The target was a DUF3888 domain-containing protein from Bacillales, possibly represented by a single domain, and the binder was a 66-residue minibinder with three helices.

Target sequence: MKRLMILCFLFSFIRNEIVNEKSINQTNVQSVQHQQIKNEMYHDVMVRFISPYVYEALNSHYQSKDSLTETLNTSPSLIRIVRIKRVGNFNNFEFMITIEATGFVGGNVPVMDAQITFRVKGPISGSGENSVFFEGFKQLKTYELPLKWKHIIKKPLE

Starting binder sequence: SIEDRVAYLARNAPDNPRMRAIMLDILLAAVVGDSEDDDDRRRIQRAIEELIRSLERLIRRAQRRR

Co-folded model of the target and the binder:
Amino acid sequence: MKRLMILCFLFSFIRNEIVNEKSINQTNVQSVQHQQIKNEMYHDVMVRFISPYVYEALNSHYQSKDSLTETLNTSPSLIRIVRIKRVGNFNNFEFMITIEATGFVGGNVPVMDAQITFRVKGPISGSGENSVFFEGFKQLKTYELPLKWKHIIKKPLE
Amino acid sequence: SIEDRVAYLARNAPDNPRMRAIMLDILLAAVVGDSEDDDDRRRIQRAIEELIRSLERLIRRAQRRR
């Protein structure tokens, strides 16, 4: 299976994403720059459309545990797409998307980082139903809160 | 280009759960299509174009009914 793009890091060139860029018979540096710009635009737009689902997933998680007295906020600038994987059969646009997000309170006080996975089903399946499904939640880390905000923790975050 | 049409749709599509799912499908398919072999890429590109046309029709109908 070909690896899907991880926009920001960790040695994985998006080898298939940079689209034979390494094959380099398309040896043109301008071609590489064009591909990179296109992927950044897609990333930014994807983050915009996934953001409401991230907000819901973060808050549903901690509300179900009664861990916080405040609602967590999200921001596109604090959401990162980590992995995209195609799933399902040949005729379906079905994908797994894994993101990392920071939940915050106030204007910019970070509370925690999470990894969240959604499954997105294609509208070609003919479903008139919601086609973005929550699949998984993993807390990555928590932040030390300023004294002003320490009261929002009712139970240890997990 | 598909990029320009996607940018236009992102600016003009209504903000509701159905439209978000459609836009995510198009975007995810475009990213995956760029990384697949030629036959798979062409098939995905055709599917993307069909979705875009369907969405454009929906937007135009909503605008006309006003």

The site combined a helical stretch of the target, from Lys38 to Tyr53, with strand residues such as Ile84, Phe93, Phe95 and Val120 and their neighbouring loops. All structures and outcomes were computed by prediction, and nothing was measured in a laboratory. Each step made one or more substitutions in the working design, meaning the best binder up to that point, and was compared with it.

## Step 1: L28N

The L28N substitution sharply compromised predicted affinity and was discarded. Leu28, in binder helix 2, had packed against the target's Met46, Ile84, Phe95 and Val120, whereas the variant could not be placed reliably. Burying an amide among these nonpolar side chains probably cost hydration without supplying hydrogen-bond partners.

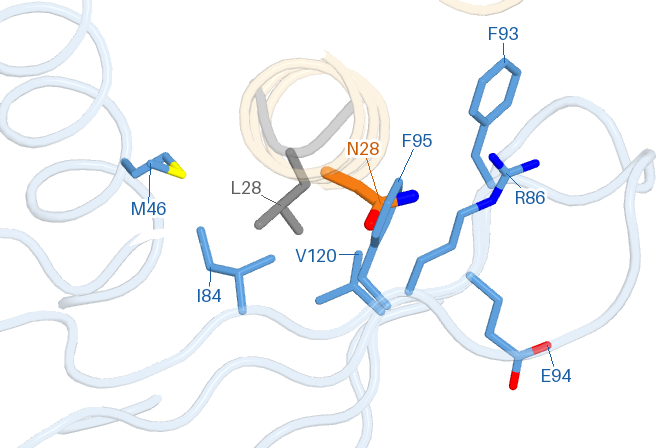
L28N beside the target's Met46, Ile84, Phe95 and Val120, with the old side chain gray, the new one orange and target residues blue. These views use one predicted model apiece and draw its polar contacts as dashes; the discussion ignores those that don't recur across predictions.

## Step 2: A10F, R20A, L27K

For A10F, R20A and L27K together, modelled binding worsened greatly, and no dependable complex emerged. Binder Ala10 in helix 1 had touched target Val45 and made a backbone hydrogen bond to Arg48. In helix 2, Arg20 had lain against the target's Phe49, Pro52 and Tyr53, and Leu27 against Tyr42, Val45 and Met46. Crowding, lost packing or a buried charge could each have contributed. The set was dropped.

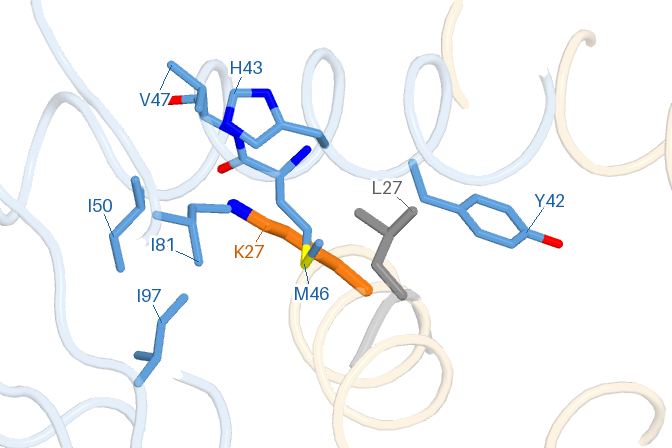
L27K near the target's Tyr42, Met46 and Ile50.

## Step 3: R20V, A21R, D34M

When the binder took on R20V, A21R and D34M, the result was a large predicted loss of binding, and none was kept. The set shortened binder Arg20, enlarged Ala21 where it grazed target Tyr53 and the strand at Ser131, and removed the loop salt bridge from Asp34 to target Lys38. The variant's placement was uncertain, and the effects could not be separated.

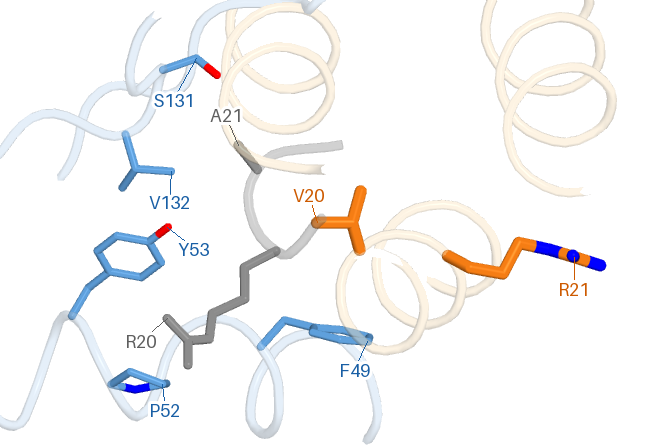
A21R and R20V near the target's Phe49, Tyr53 and Ser131.

## Step 4: D25L

The D25L substitution boosted predicted affinity and entered the working design. In binder helix 2, Asp25 had touched only target Gly122, while leucine also reached Phe95, Val120 and Lys121. Replacing a carboxylate with a hydrocarbon side chain plausibly extended the nonpolar patch around binder Leu28. Binder Ile44 also gained contact with target Phe90. The improvement came despite the loss of binder Ala29's contact with Phe95 and Asp40's salt bridge to target Arg86, although binder Arg43 also no longer lay close to that like charge.

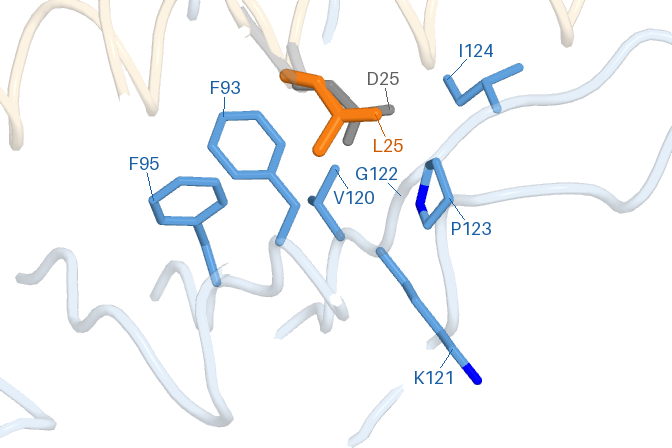
D25L with the target's Phe95, Val120, Lys121 and Gly122.

## Step 5: A30E

With A30E, computed binding worsened markedly, and alanine was retained. This helix 2 position had packed on target Tyr42, and glutamate kept that contact while adding a hydrogen bond. However, the binder shifted, losing the bond from its Ala10 backbone to target Arg48 and the packing of its Leu24 on target Tyr53. The new bond apparently did not repay the cost of accommodating a charge there.

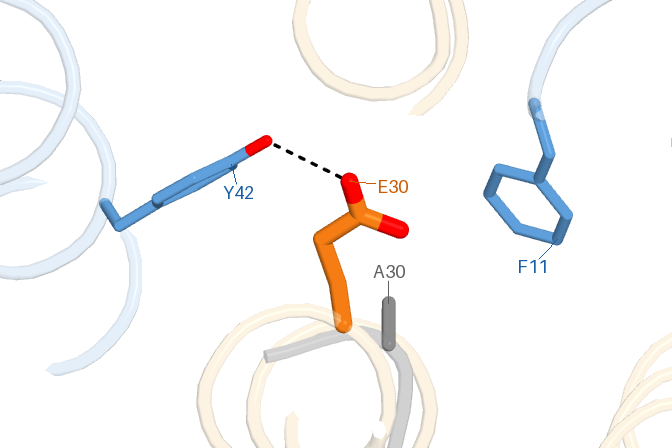
A30E beside the target's Tyr42.

## Step 6: L24Q

Introducing L24Q produced a severe loss of predicted binding, with no credible bound arrangement, and it was set aside. Leu24 of binder helix 2 had nestled among the target's Met46, Phe49, Ile50 and Tyr53. Glutamine is broadly similar in size, so its polarity was the likelier problem.

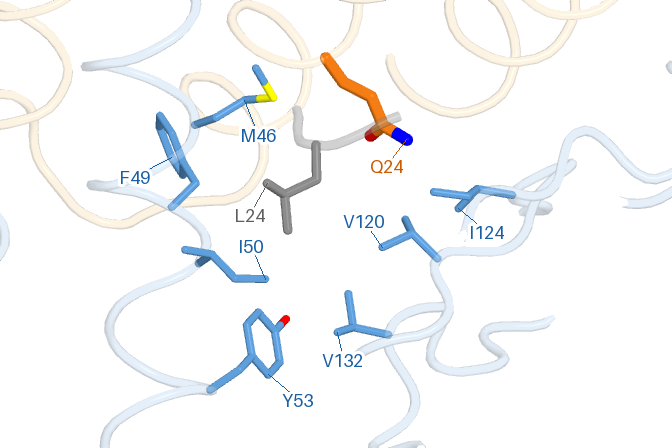
L24Q among the target's Met46, Phe49, Ile50 and Tyr53.

## Step 7: A30M

The A30M substitution left predicted affinity about the same and was not adopted. Methionine packed on target Tyr42 as alanine had. Binder Ile44 gained contact with target Arg86, while Glu3 and Val6 lost some helix 1 packing. Since a long neutral side chain was tolerated, glutamate's penalty probably arose from charge more than size.

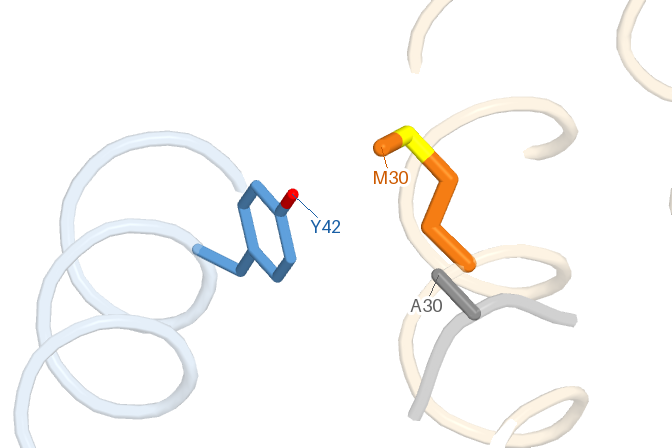
A30M beside the target's Tyr42.

## Step 8: V6L, A10F, D34W

For V6L, A10F and D34W combined, modelled binding deteriorated sharply, leaving no trustworthy complex to carry forward. Binder Val6 in helix 1 had packed on the target's Met41 and Tyr42. The set reshaped that side chain, put a ring where Ala10 closely approached target Val45, and removed the acidic partner of target Lys38. A10F had now appeared in two unfavourable sets, but never alone.

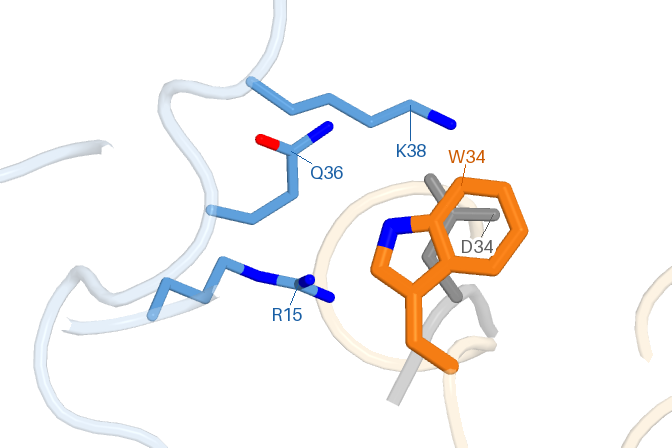
D34W near the target's Gln36 and Lys38.

## Step 9: P17I

Giving the binder P17I led to a large predicted loss of binding and an unresolved placement, so proline stayed. Pro17 only brushed target Tyr53, which did little to explain the result. Proline often suits the start of a helix, and here it may have helped shape the entry into helix 2.

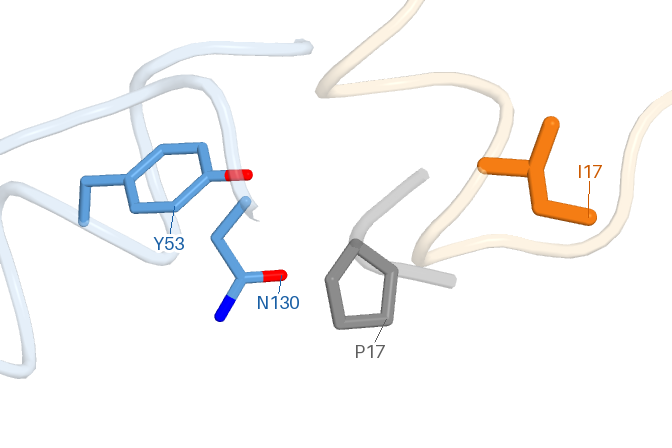
P17I near the target's Tyr53 and Asn130.

## Step 10: R20F, L24F, L51W

The R20F, L24F and L51W substitutions severely reduced predicted affinity and were rejected. They put aromatic rings at two helix 2 positions facing target Phe49 and Tyr53, and at a helix 3 position that had touched target Phe93. No convincing complex formed. The rings may have overfilled the interface, though none was individually implicated.

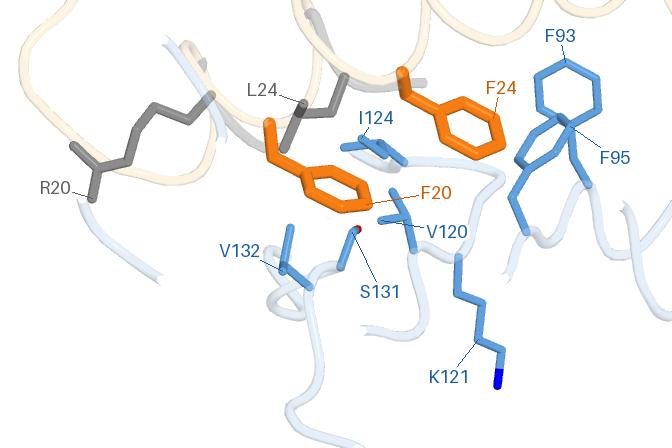
L24F and R20F, with the target's Phe95, Val120 and Val132 drawn.

## Step 11: R20K, M23F, L28M

With R20K, M23F and L28M, computed binding fell steeply, and the working design stood. These helix 2 changes preserved charge or nonpolar character, yet the variant could not be positioned with confidence. Binder Arg20 and Met23 had both contacted target Phe49, and Leu28 had filled a pocket that now included target Ile97. Shape evidently mattered somewhere in the set.

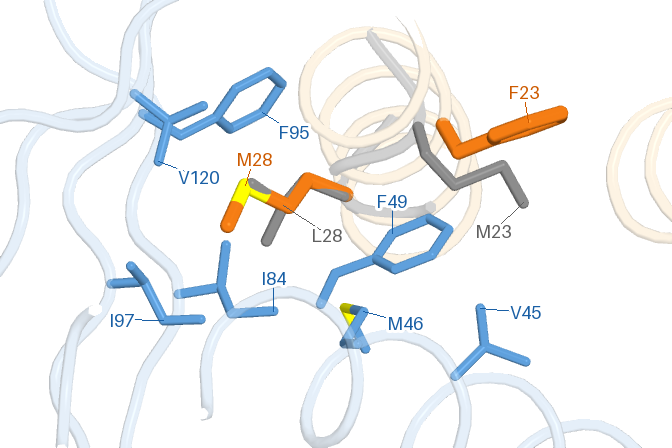
L28M and M23F with the target's Met46, Phe49, Phe95 and Ile97.

## Step 12: L28W

When the binder received L28W, the prediction was a major loss of binding, without a reliable complex, and leucine remained. The indole was probably too large for the pocket between the target's Met46, Ile84, Phe95, Ile97 and Val120. Together with L28N, this suggested that the position needed both nonpolar character and moderate size.

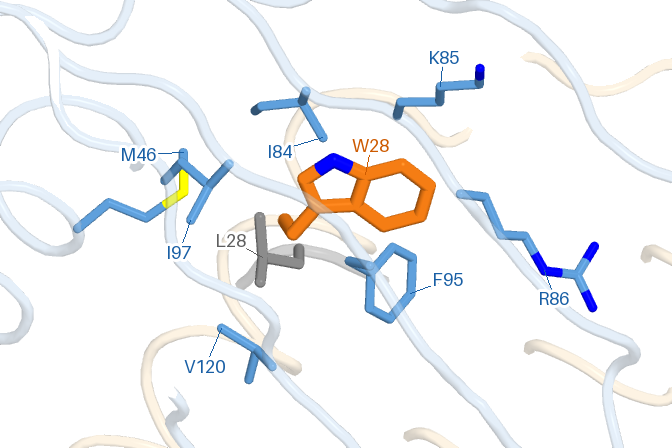
L28W among the target's Met46, Ile84, Phe95 and Val120.

## Step 13: M23R

The M23R substitution greatly weakened predicted affinity and was not kept. Met23 in binder helix 2 had rested on target Phe49, and the variant had no well-supported placement. Although arginine can pack against aromatic rings, its charge was probably ill suited to this nonpolar spot.

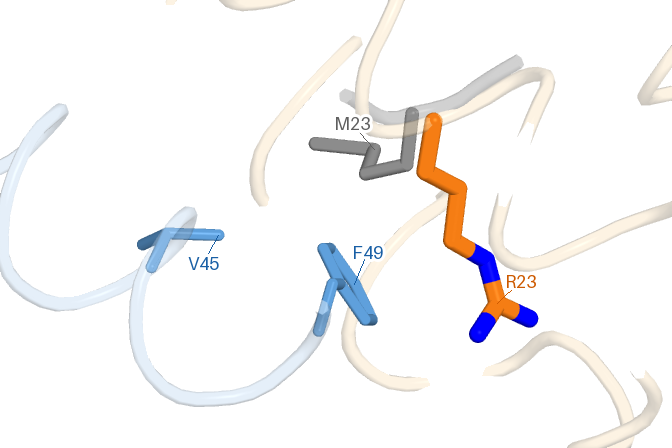
M23R beside the target's Val45 and Phe49.

## Step 14: A21N

In the case of A21N, modelled binding held, and the working design was unchanged. Where binder Ala21 had made only glancing contact, asparagine formed a hydrogen bond with target Tyr53 and packed on Ser131. Binder Ile44 meanwhile lost target Phe90. This helix 2 position accepted a polar group, perhaps because it lay at the rim, where a new bond largely replaces one to water.

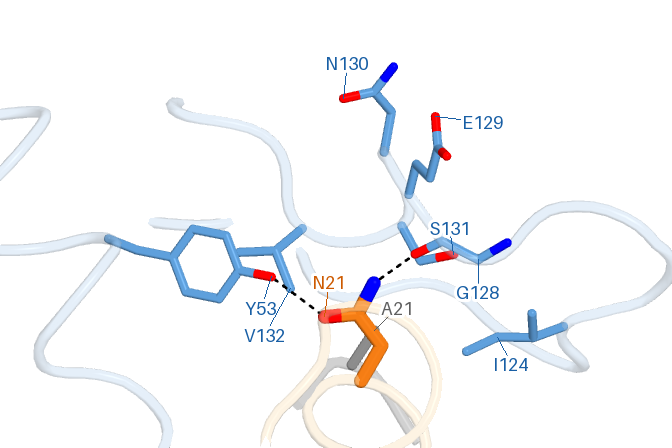
A21N with the target's Tyr53 and Ser131.

## Step 15: I22M

Exchanging isoleucine for methionine in I22M brought no real change in predicted binding, and it was not taken forward. Ile22 in binder helix 2 had no persistent target contact, and methionine merely skimmed target Asn130. Losses of packing on the target's Met41 and Phe90 had little apparent cost.

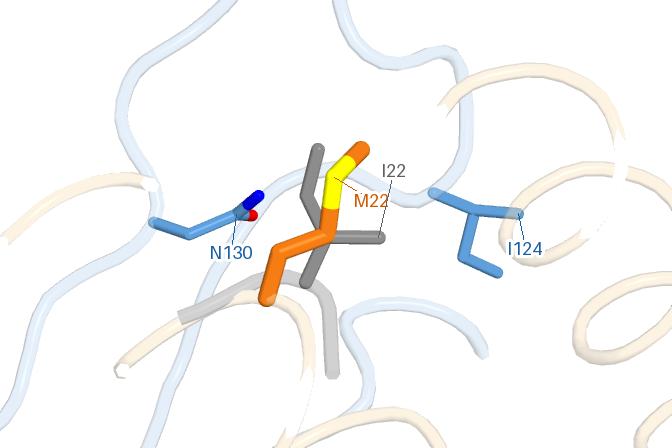
I22M near the target's Ile124 and Asn130.

## Step 16: I22F

The I22F substitution lowered predicted affinity and was discarded. Neither side chain touched the target consistently, so the contacts offered no explanation. A rigid ring may have fitted the binder's own structure less well than isoleucine or flexible methionine.

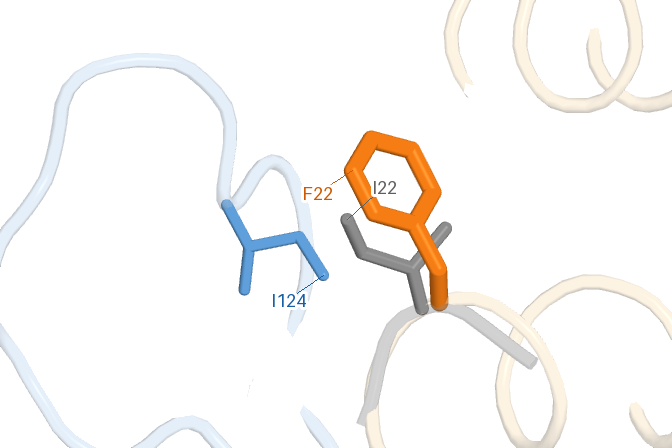
I22F near the target's Ile124.

## Step 17: V6I, P14S, L27I

For V6I, P14S and L27I together, computed binding improved, and all three joined the working design. Binder Ile6 kept valine's contacts with the target's Met41 and Tyr42, and Ile27 kept leucine's with Tyr42, Val45 and Met46. Loop position 14 had no lasting target contact before or after. Binder Met23 newly reached target Val45, hinting at a closer fit along the target helix, but no single substitution could be credited.

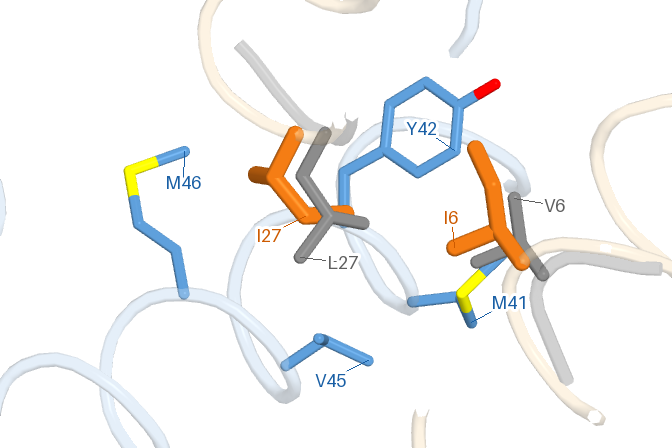
L27I and V6I against the target's Met41, Tyr42, Val45 and Met46.

## Step 18: L24I

With the binder carrying L24I, predicted binding was essentially unchanged, and leucine was retained. Isoleucine preserved packing on the target's Phe49, Ile50 and Tyr53 and added Met46 and Val120, while binder Val31 reached target Ile84. Unlike glutamine, an aliphatic isomer seemed to suit this pocket, although its extra contacts brought no evident gain.

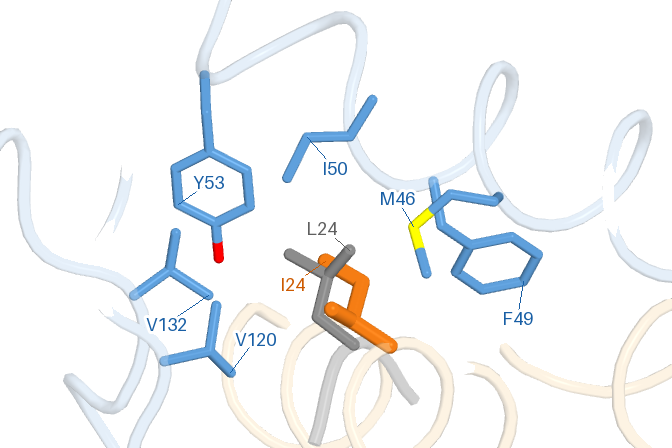
L24I among the target's Met46, Phe49, Ile50, Tyr53 and Val120.

## The final design

The best design was that of step 17, carrying V6I, P14S, D25L and L27I. Its predicted binding was far better than the starting binder's, and its interface was modelled with confidence.

Final binder sequence: SIEDRIAYLARNASDNPRMRAIMLLIILAAVVGDSEDDDDRRRIQRAIEELIRSLERLIRRAQRRR

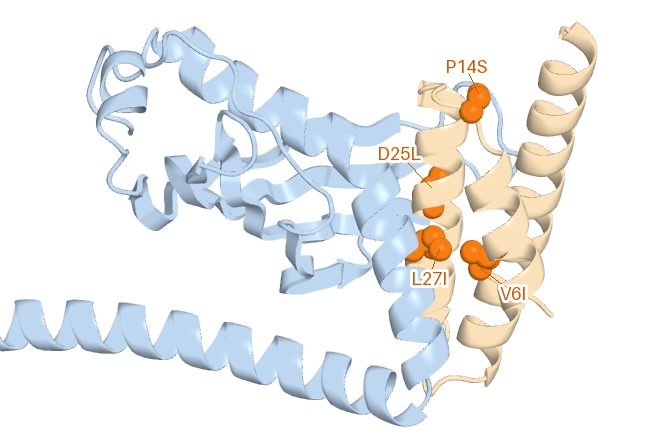
The whole final complex, with the target pale blue, the binder pale orange and side chains differing from the start as orange spheres.

## What the predictions favoured

The predictions favoured a nonpolar face on binder helix 2, bridging the target's helix and strands. This meant leucine at 28 for the pocket around target Met46 and Phe95, leucine at 25 towards Phe95 and Val120, leucine or isoleucine at 24 by Phe49 and Tyr53, and methionine at 23 on Phe49. Aliphatic residues at binder positions 6 and 27 and a neutral one at 30 covered target Tyr42, while helix 3 lay against the target's Phe90, Phe93 and Ile124.

Binder Pro17 was best left in place. Ala10 and Arg20, which met target Phe49 in the final complex, also seemed prudent to keep, although they were changed only in combinations. The predictions argued against polar or charged side chains at binder positions 23, 24, 25, 28 and 30, and against bulky rings at 22 and 28. Added hydrogen bonds did not in themselves improve modelled binding, and the one gain traced to a single substitution came from extending nonpolar packing.